Side-chain swaps in a minibinder against bacterial glutathione peroxidase

The target was a bacterial glutathione peroxidase: MKKLLIAALALASMPLLAEDTVHDFKVKNIKGEDIDLSGYKGKVLLIVNVASKCGATPQYDPLQSVHAKYADKGLVVMGFPANNFGGQEPGSDSEIAEFCTSSYSVEFPMFSKVSVKGDDKAPLFSYLTSAQNPDKQGDIGWNFEKFLIGKDGKLIRRFATRTQPDDAEVIAAIEKALAE

The starting minibinder was: QPRYSEEELEEMIARLEEVKAAGLEQFIEDIEERIGLVREKMAKNELDDDEADIFAFVAGDAGAALEEAERARQ

The two are predicted to dock like this:
């Protein structure tokens, strides 16, 4: 009696778990237009949760200055309004956009207001707050935290509310990311 | 060296209790959550400078809002 050996070649096609990057997310800009962040491949991003009525709101000035200085080198500052902290961003997207332009001459991209904490946290911020980095993992604690994103869409650095956008350590990290 | 003494942190707590007592609804949820957390971490000697800085921002902003509300009533 001949035994039939069926060799099942199991191709272990492990699904390639795509590492999430910022480029995997879709957001709305402050005018309500759909923006695919994959369009920012090769750019360095500084993503900031912002508010109009915070003691840190004057950070819009150095955010704009940093954006203007490095825009030609491939930096994009991105402002995401959020009302999670002290109710300090109560306005509509149109009111926020007008405030940014009239009070701080903001020219960097502004986005539609999102939640950055809790059950309704936007997917982009779920990624940013869980991503590995040398600084901090976990929930955003207040307005004006800053997330530095490399050209490959990965989180490089995370800066606290008290850290100014033009502090030497932030500028050094931006310049390093731009050179890579 | 901690950025804030225990006395400074207790003063921030007292200020936030004043804001809560004044009924500034925009801060009430943040105040209740954060006072509890700060007291717990102070008791365990586990409050770091970043957590203390956030608490100071909350206390400063809530205090400024209270002062503005009091001036508007004059």
């Amino acid at each position: 009696m001949k035994k039939l050996l069926i060799a099942a070649l199991a191709l272990a096609s492990m699904p390639l778990l795509a590492e999430d990057t910022v480029h995997d997310f879709k957001v709305k800009n402050i005018k309500g237009e759909d923006i695919d962040l994959s369009g920012y491949k090769g750019k360095v991003l500084l993503i900031v949760n912002v508010a109009s009525k915070c003691g840190a709101t004057p950070q819009y000035d150095p955010l704009q200055s940093v954006h203007a200085k490095y825009a030609d080198k491939g930096l994009v500052v991105m402002g995401f309004p959020a009302n999670n902290f002290g109710g300090q961003e109560p306005g509509s997207d149109s009111e926020i956009a007008e405030f940014c332009t009239s009070s701080y001459s903001v020219e960097f991209p502004m986005f539609s207001k999102v939640s950055v904490k809790g059950d309704d946290k936007a997917p982009l911020f779920s990624y940013l707050t869980s991503a590995q980095n040398p600084d901090k993992q976990g929930d955003i604690g207040w307005n004006f935290e800053k997330f530095l994103i490399g050209k490959d869409g990965k989180l490089i650095r995370r800066f606290a509310t008290r850290t100014q956008p033009d502090d030497a350590e932030v500028i050094a990290a931006i310049e390093k990311a731009l050179a890579e | 060296q901690p950025r804030y003494s225990e006395e400074e942190l207790e003063e921030m707590i007292a200020r936030l209790e004043e804001v809560k007592a004044a009924g500034l609804e925009q801060f009430i949820e943040d105040i209740e959550e954060r006072i509890g957390l700060v007291r717990e971490k102070m008791a365990k000697n586990e409050l770091d400078d970043d957590e203390a800085d956030i608490f100071a921002f909350v206390a400063g902003d809530a205090g400024a809002a209270l002062e503005e509300a009091e001036r508007a009533r004059q």

Every structure and outcome here was computed, so each change in binding is a prediction rather than a measurement.

The first variant made two swaps in the binder, R3H and I28D, and was expected to help. R3, in a loop, had rested against the target's R162, putting two positive charges together. Histidine kept that contact and added a hydrogen bond, which may have eased the repulsion. Position 28, in helix 2, had no lasting contact before or after. Elsewhere, the binder's Q26 gained a hydrogen bond to the backbone of target G86, and its D30 and I54 settled against target W142 as its R34 left that ring. Neither swap could be credited alone, and both entered the working design.

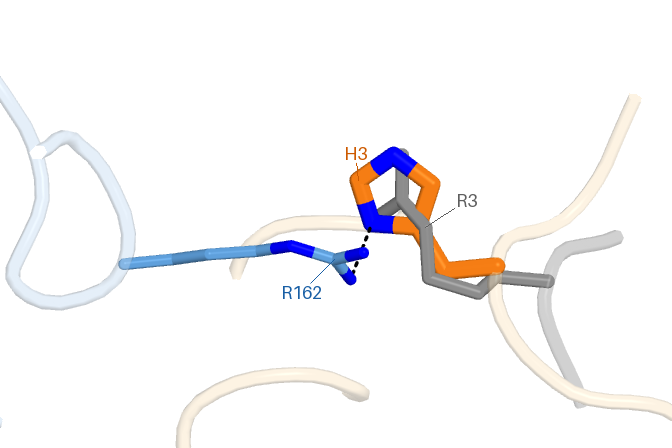
R3H is shown beside target R162, with the old side chain gray, the new one orange and the target blue. The close-ups each come from a single predicted structure, whose polar contacts are dashed; the text counts only contacts that most of the models share.

Next came H3T with D61R, a pair expected to hurt badly. The binder could no longer be placed reliably, so there were no new contacts to read. D61, in helix 3, had hydrogen-bonded to the target's Q88 and the backbone of G55. A long, positive arginine was probably a poor substitute for a short hydrogen-bond acceptor, though losing the histidine may also have mattered.

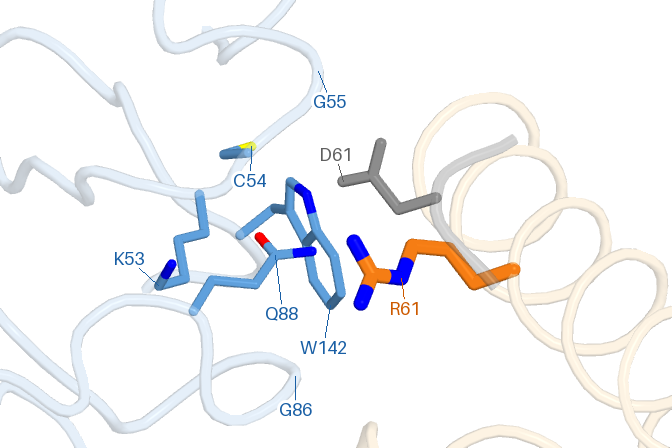
D61R is shown with target C54, G55, Q88 and W142.

R34V and F57W together were expected to hurt a great deal. In helix 2, valine lost the hydrogen bond that R34 had made to the backbone of target G141. In helix 3, F57 had lain against the target's W142, T161 and R162; tryptophan kept the first two but traded R162 for G55 and A56. The binder shifted, its D30 lost its contacts, and its E33 lost a salt bridge to target K117. The larger ring may have pushed it out of position.

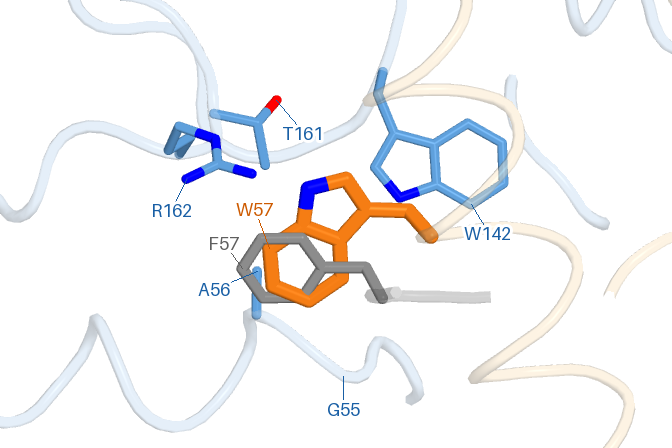
F57W is shown among target G55, A56, W142, T161 and R162.

In the loop before helix 2, Q26N and F27L were expected to hurt. The shorter asparagine lost the hydrogen bond to target G86. F27 had rested on the target's G86 and Q88, whereas leucine only grazed G86 and G87. The binder's D30 contacts and E33 salt bridge went too, suggesting that this loop helped seat the neighbouring helix.

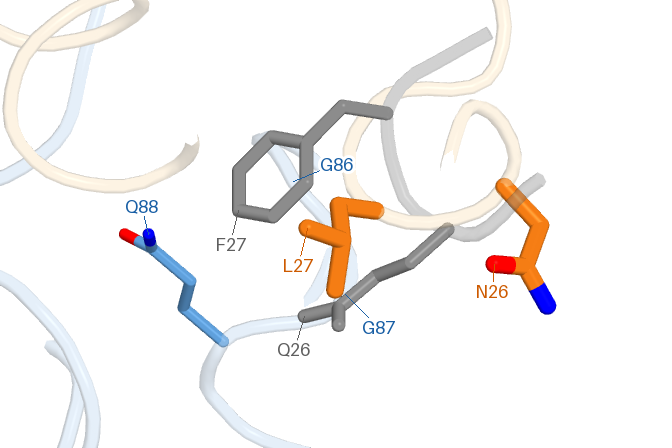
F27L and Q26N are shown with target G86, G87 and Q88.

Three swaps in helix 3, I54Q, F57V and V58Y, were expected to hurt severely. No dependable bound arrangement emerged. All three original side chains had touched target W142, forming a hydrophobic patch against its ring. Making one polar, one smaller and one bulkier probably spoiled that fit.

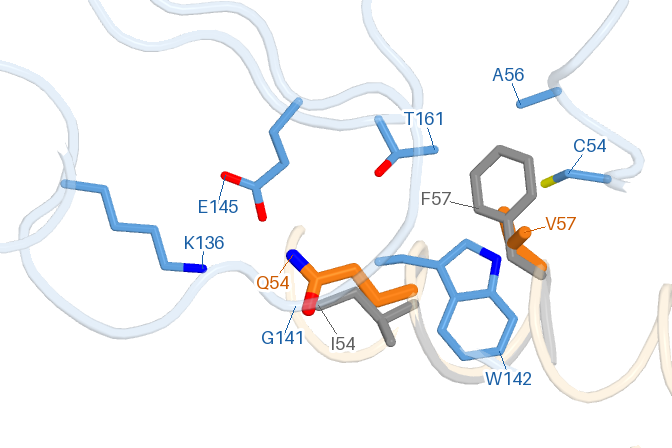
F57V and I54Q are overlaid on the earlier pose, near target G141, W142 and T161.

The combination of F27I, R34K and D53Q was expected to hurt greatly. Isoleucine lost the contacts of F27, and the binder's Q26 and D30 both let go of the target's G86 backbone. In helix 3, Q53 still touched target R162 but, being neutral, lost the salt bridge. K34 kept the hydrogen bond to target G141 and added contact with W142, so the other two swaps seemed likelier causes. A new salt bridge from binder D30 to target K117 was not enough to compensate.

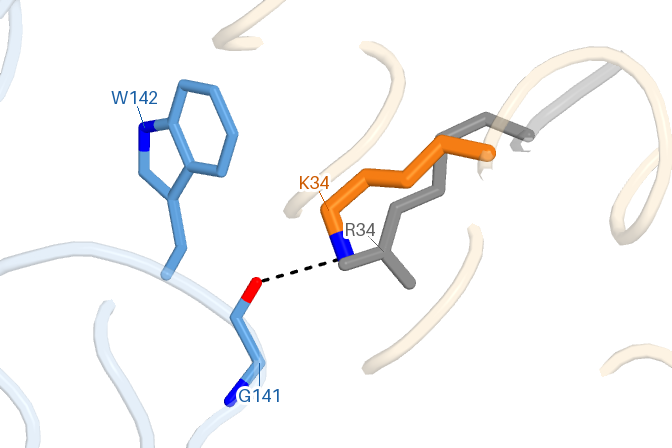
R34K is shown with target G141 and W142.

Then H3R, D50E and G60N were tried, and were expected to help. D50, in helix 3, had only brushed the target's K136 and A160. Glutamate, one carbon longer, lay against both and formed a salt bridge with K136, although it also approached the target's negative E145. That reach was the most plausible source of the gain, but it was not tested alone. Position 60 made no lasting contact either way, and R3 gave up the histidine's hydrogen bond and restored the like charge beside target R162. All three swaps joined the working design.

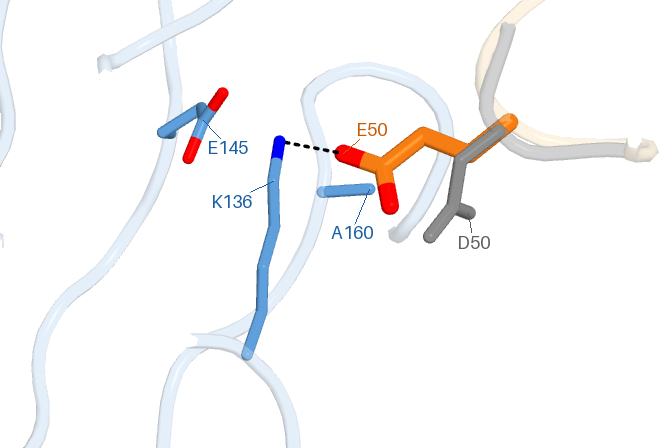
D50E is shown with target K136, E145 and A160.

V58G with D61Q was expected to hurt sharply, and left the binder's position uncertain. Glycine removed a side chain that had touched target W142, and it also tends to loosen helices. Glutamine changed both the charge and the length of the residue that had bonded to target G55 and Q88. Either could have been responsible.

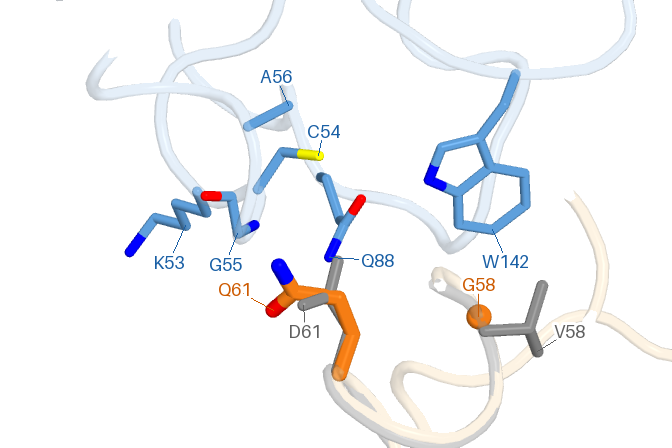
D61Q and V58G are overlaid on the earlier pose, near target G55, Q88 and W142.

For D30P and F57K, the expectation was that they would hurt heavily. There was no trustworthy complex to inspect. D30 had bonded to the target's G86 backbone and touched W142; proline cannot make that bond and may have distorted helix 2. Lysine replaced an aromatic ring with a positive charge, probably unwelcome beside target W142 and R162.

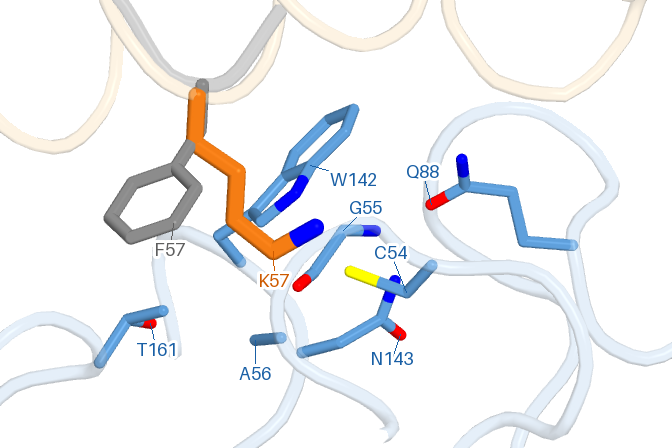
F57K is overlaid on the earlier pose, near target A56, W142 and T161.

Pairing R34N with G63V was expected to help. Asparagine gave up the hydrogen bond to target G141 and made no stable contact of its own, but the positive charge near target K117 was gone. Meanwhile, the binder's F27 reached target W142, and its D30 reached target F85. Relief of repulsion or crowding could explain this. Position 63 stayed off the target, so the contacts did not reveal any part played by valine. Both swaps were carried into the working design.

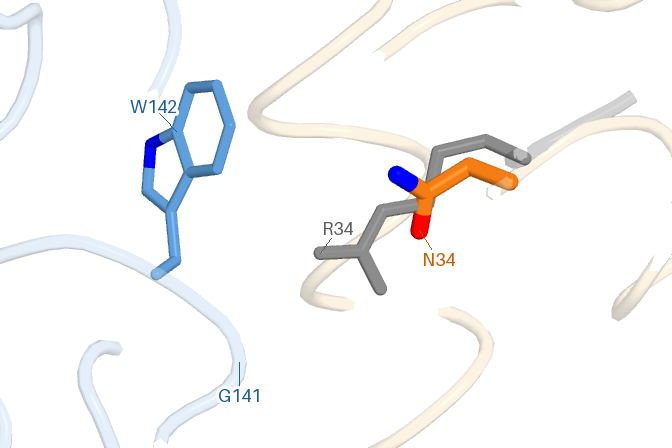
R34N is shown with target G141 and W142.

A variant carrying L16G, Q26N and E29K was expected to hurt. N26 lost the backbone hydrogen bond and merely skimmed target G86 and G87. Position 16, in helix 1, and position 29, in helix 2, had no lasting target contact before or after, though glycine might have weakened the binder's own fold.

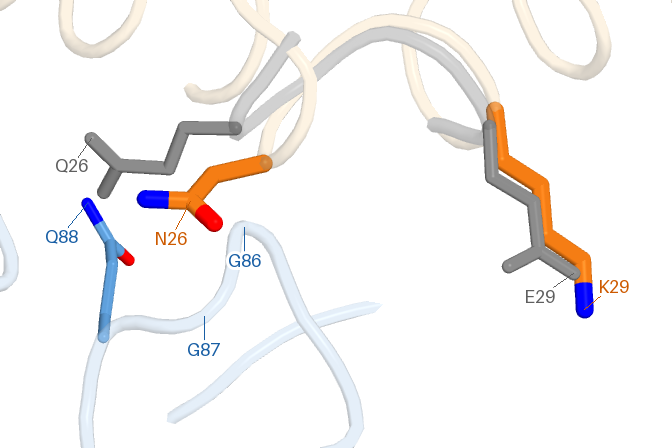
Q26N and E29K are shown with target G86, G87 and Q88.

R3K and F27L were expected to hurt considerably, and the binder found no reliable placement. Lysine kept the positive charge at position 3, while leucine removed a ring that by now touched the target's G86, Q88 and W142. That pointed toward F27, as the earlier replacements there had, though none isolated it.

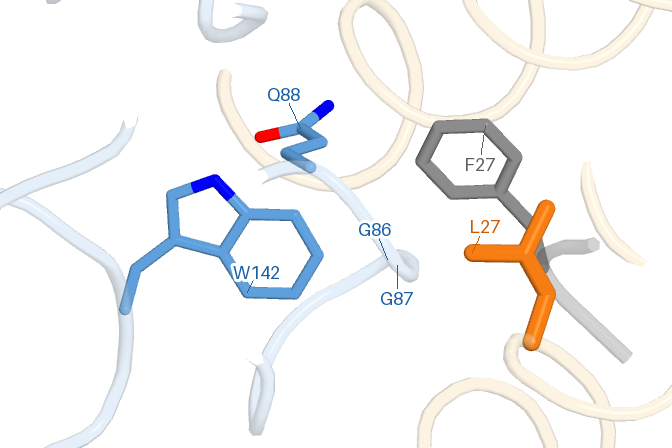
F27L is shown with target G86, G87, Q88 and W142.

Taken together, A14E, E18K and Q26N were expected to hurt. This time asparagine kept the hydrogen bond to target G86, so losing that bond could not explain every setback involving Q26N. The two helix 1 positions stayed off the target, and the only contact lost was between binder I54 and target W142. The contacts left this result largely unexplained.

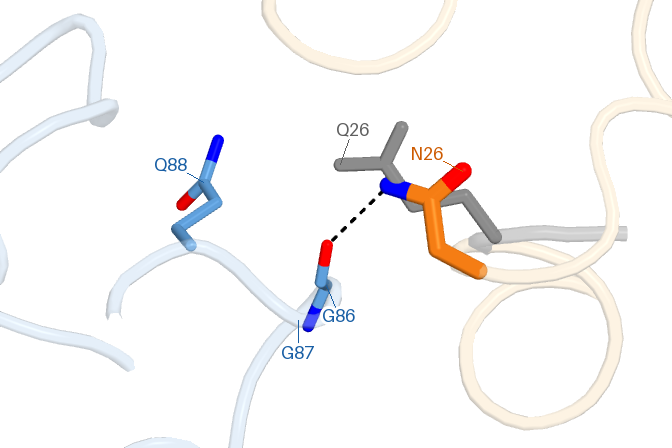
Q26N is shown with target G86, G87 and Q88.

R3E, Q26Y and I54Y came next and were expected to hurt badly. No bound position could be assigned with confidence. Glutamate might in principle have suited target R162, but the tyrosines put bulky rings where Q26 had met target G86 and where I54 had fitted against target G141 and W142. Crowding was a reasonable guess.

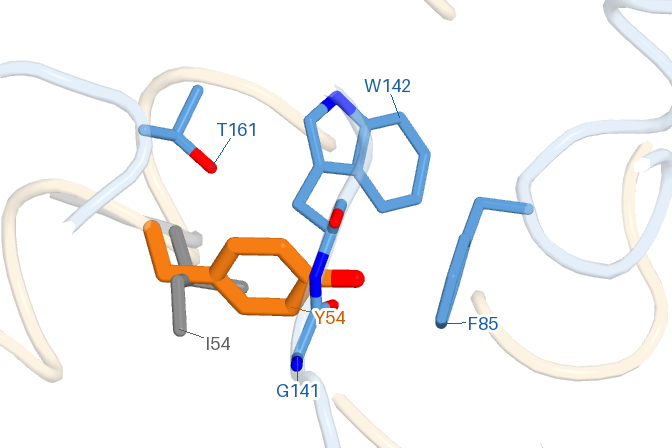
I54Y is overlaid on the earlier pose, near target F85, G141, W142 and T161.

L16G and Q26N, now without E29K, were expected to hurt. Again N26 lost its hydrogen bond and only brushed target G86 and G87. E29K was therefore not needed for a setback, but the shorter side chain and the glycine in helix 1 could not be told apart as causes.

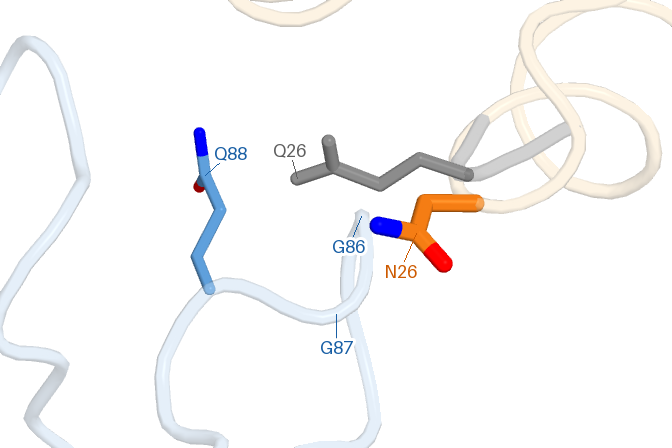
Q26N is shown beside target G86, G87 and Q88.

The best design overall was thus the working design reached with R34N and G63V. It differed from the start by I28D, R34N, D50E, G60N and G63V, which together were expected to help greatly, and its interface was predicted with confidence.

Its sequence was: QPRYSEEELEEMIARLEEVKAAGLEQFDEDIEENIGLVREKMAKNELDDEEADIFAFVANDAVAALEEAERARQ

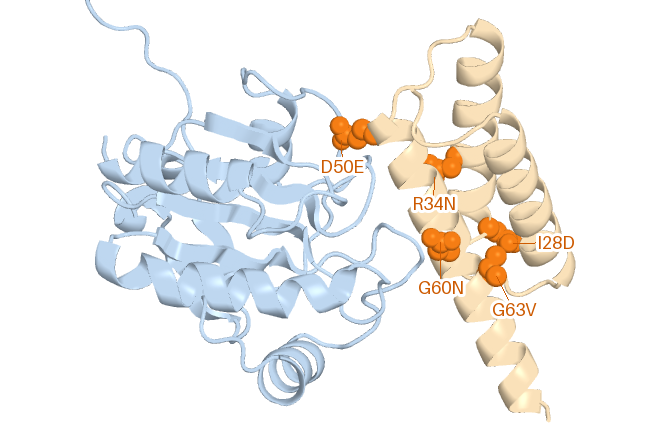
The whole final complex is shown with the target pale blue, the binder pale orange and the side chains that differ from the start as orange spheres.

So what did this target want from a binder? The predictions favored a hydrophobic patch around target W142, with phenylalanines at binder positions 27 and 57 and compact, branched side chains at I54 and V58. Around it, they favored hydrogen bonds to the target's loops, from Q26 and D30 to the G86 backbone, and from D61 to the G55 backbone and Q88. They also favored acids facing the target's positive residues, with binder E33 at K117, D53 at R162, and a glutamate at 50 long enough to reach K136. A smaller, neutral asparagine suited position 34, while position 3 tolerated histidine or arginine.

The predictions argued against resizing the hydrophobic patch or making it polar, shortening Q26, replacing the acids at 30, 53 and 61, and introducing glycine or proline into the helices. Because the swaps always came in groups, each of these single-position preferences remained an inference.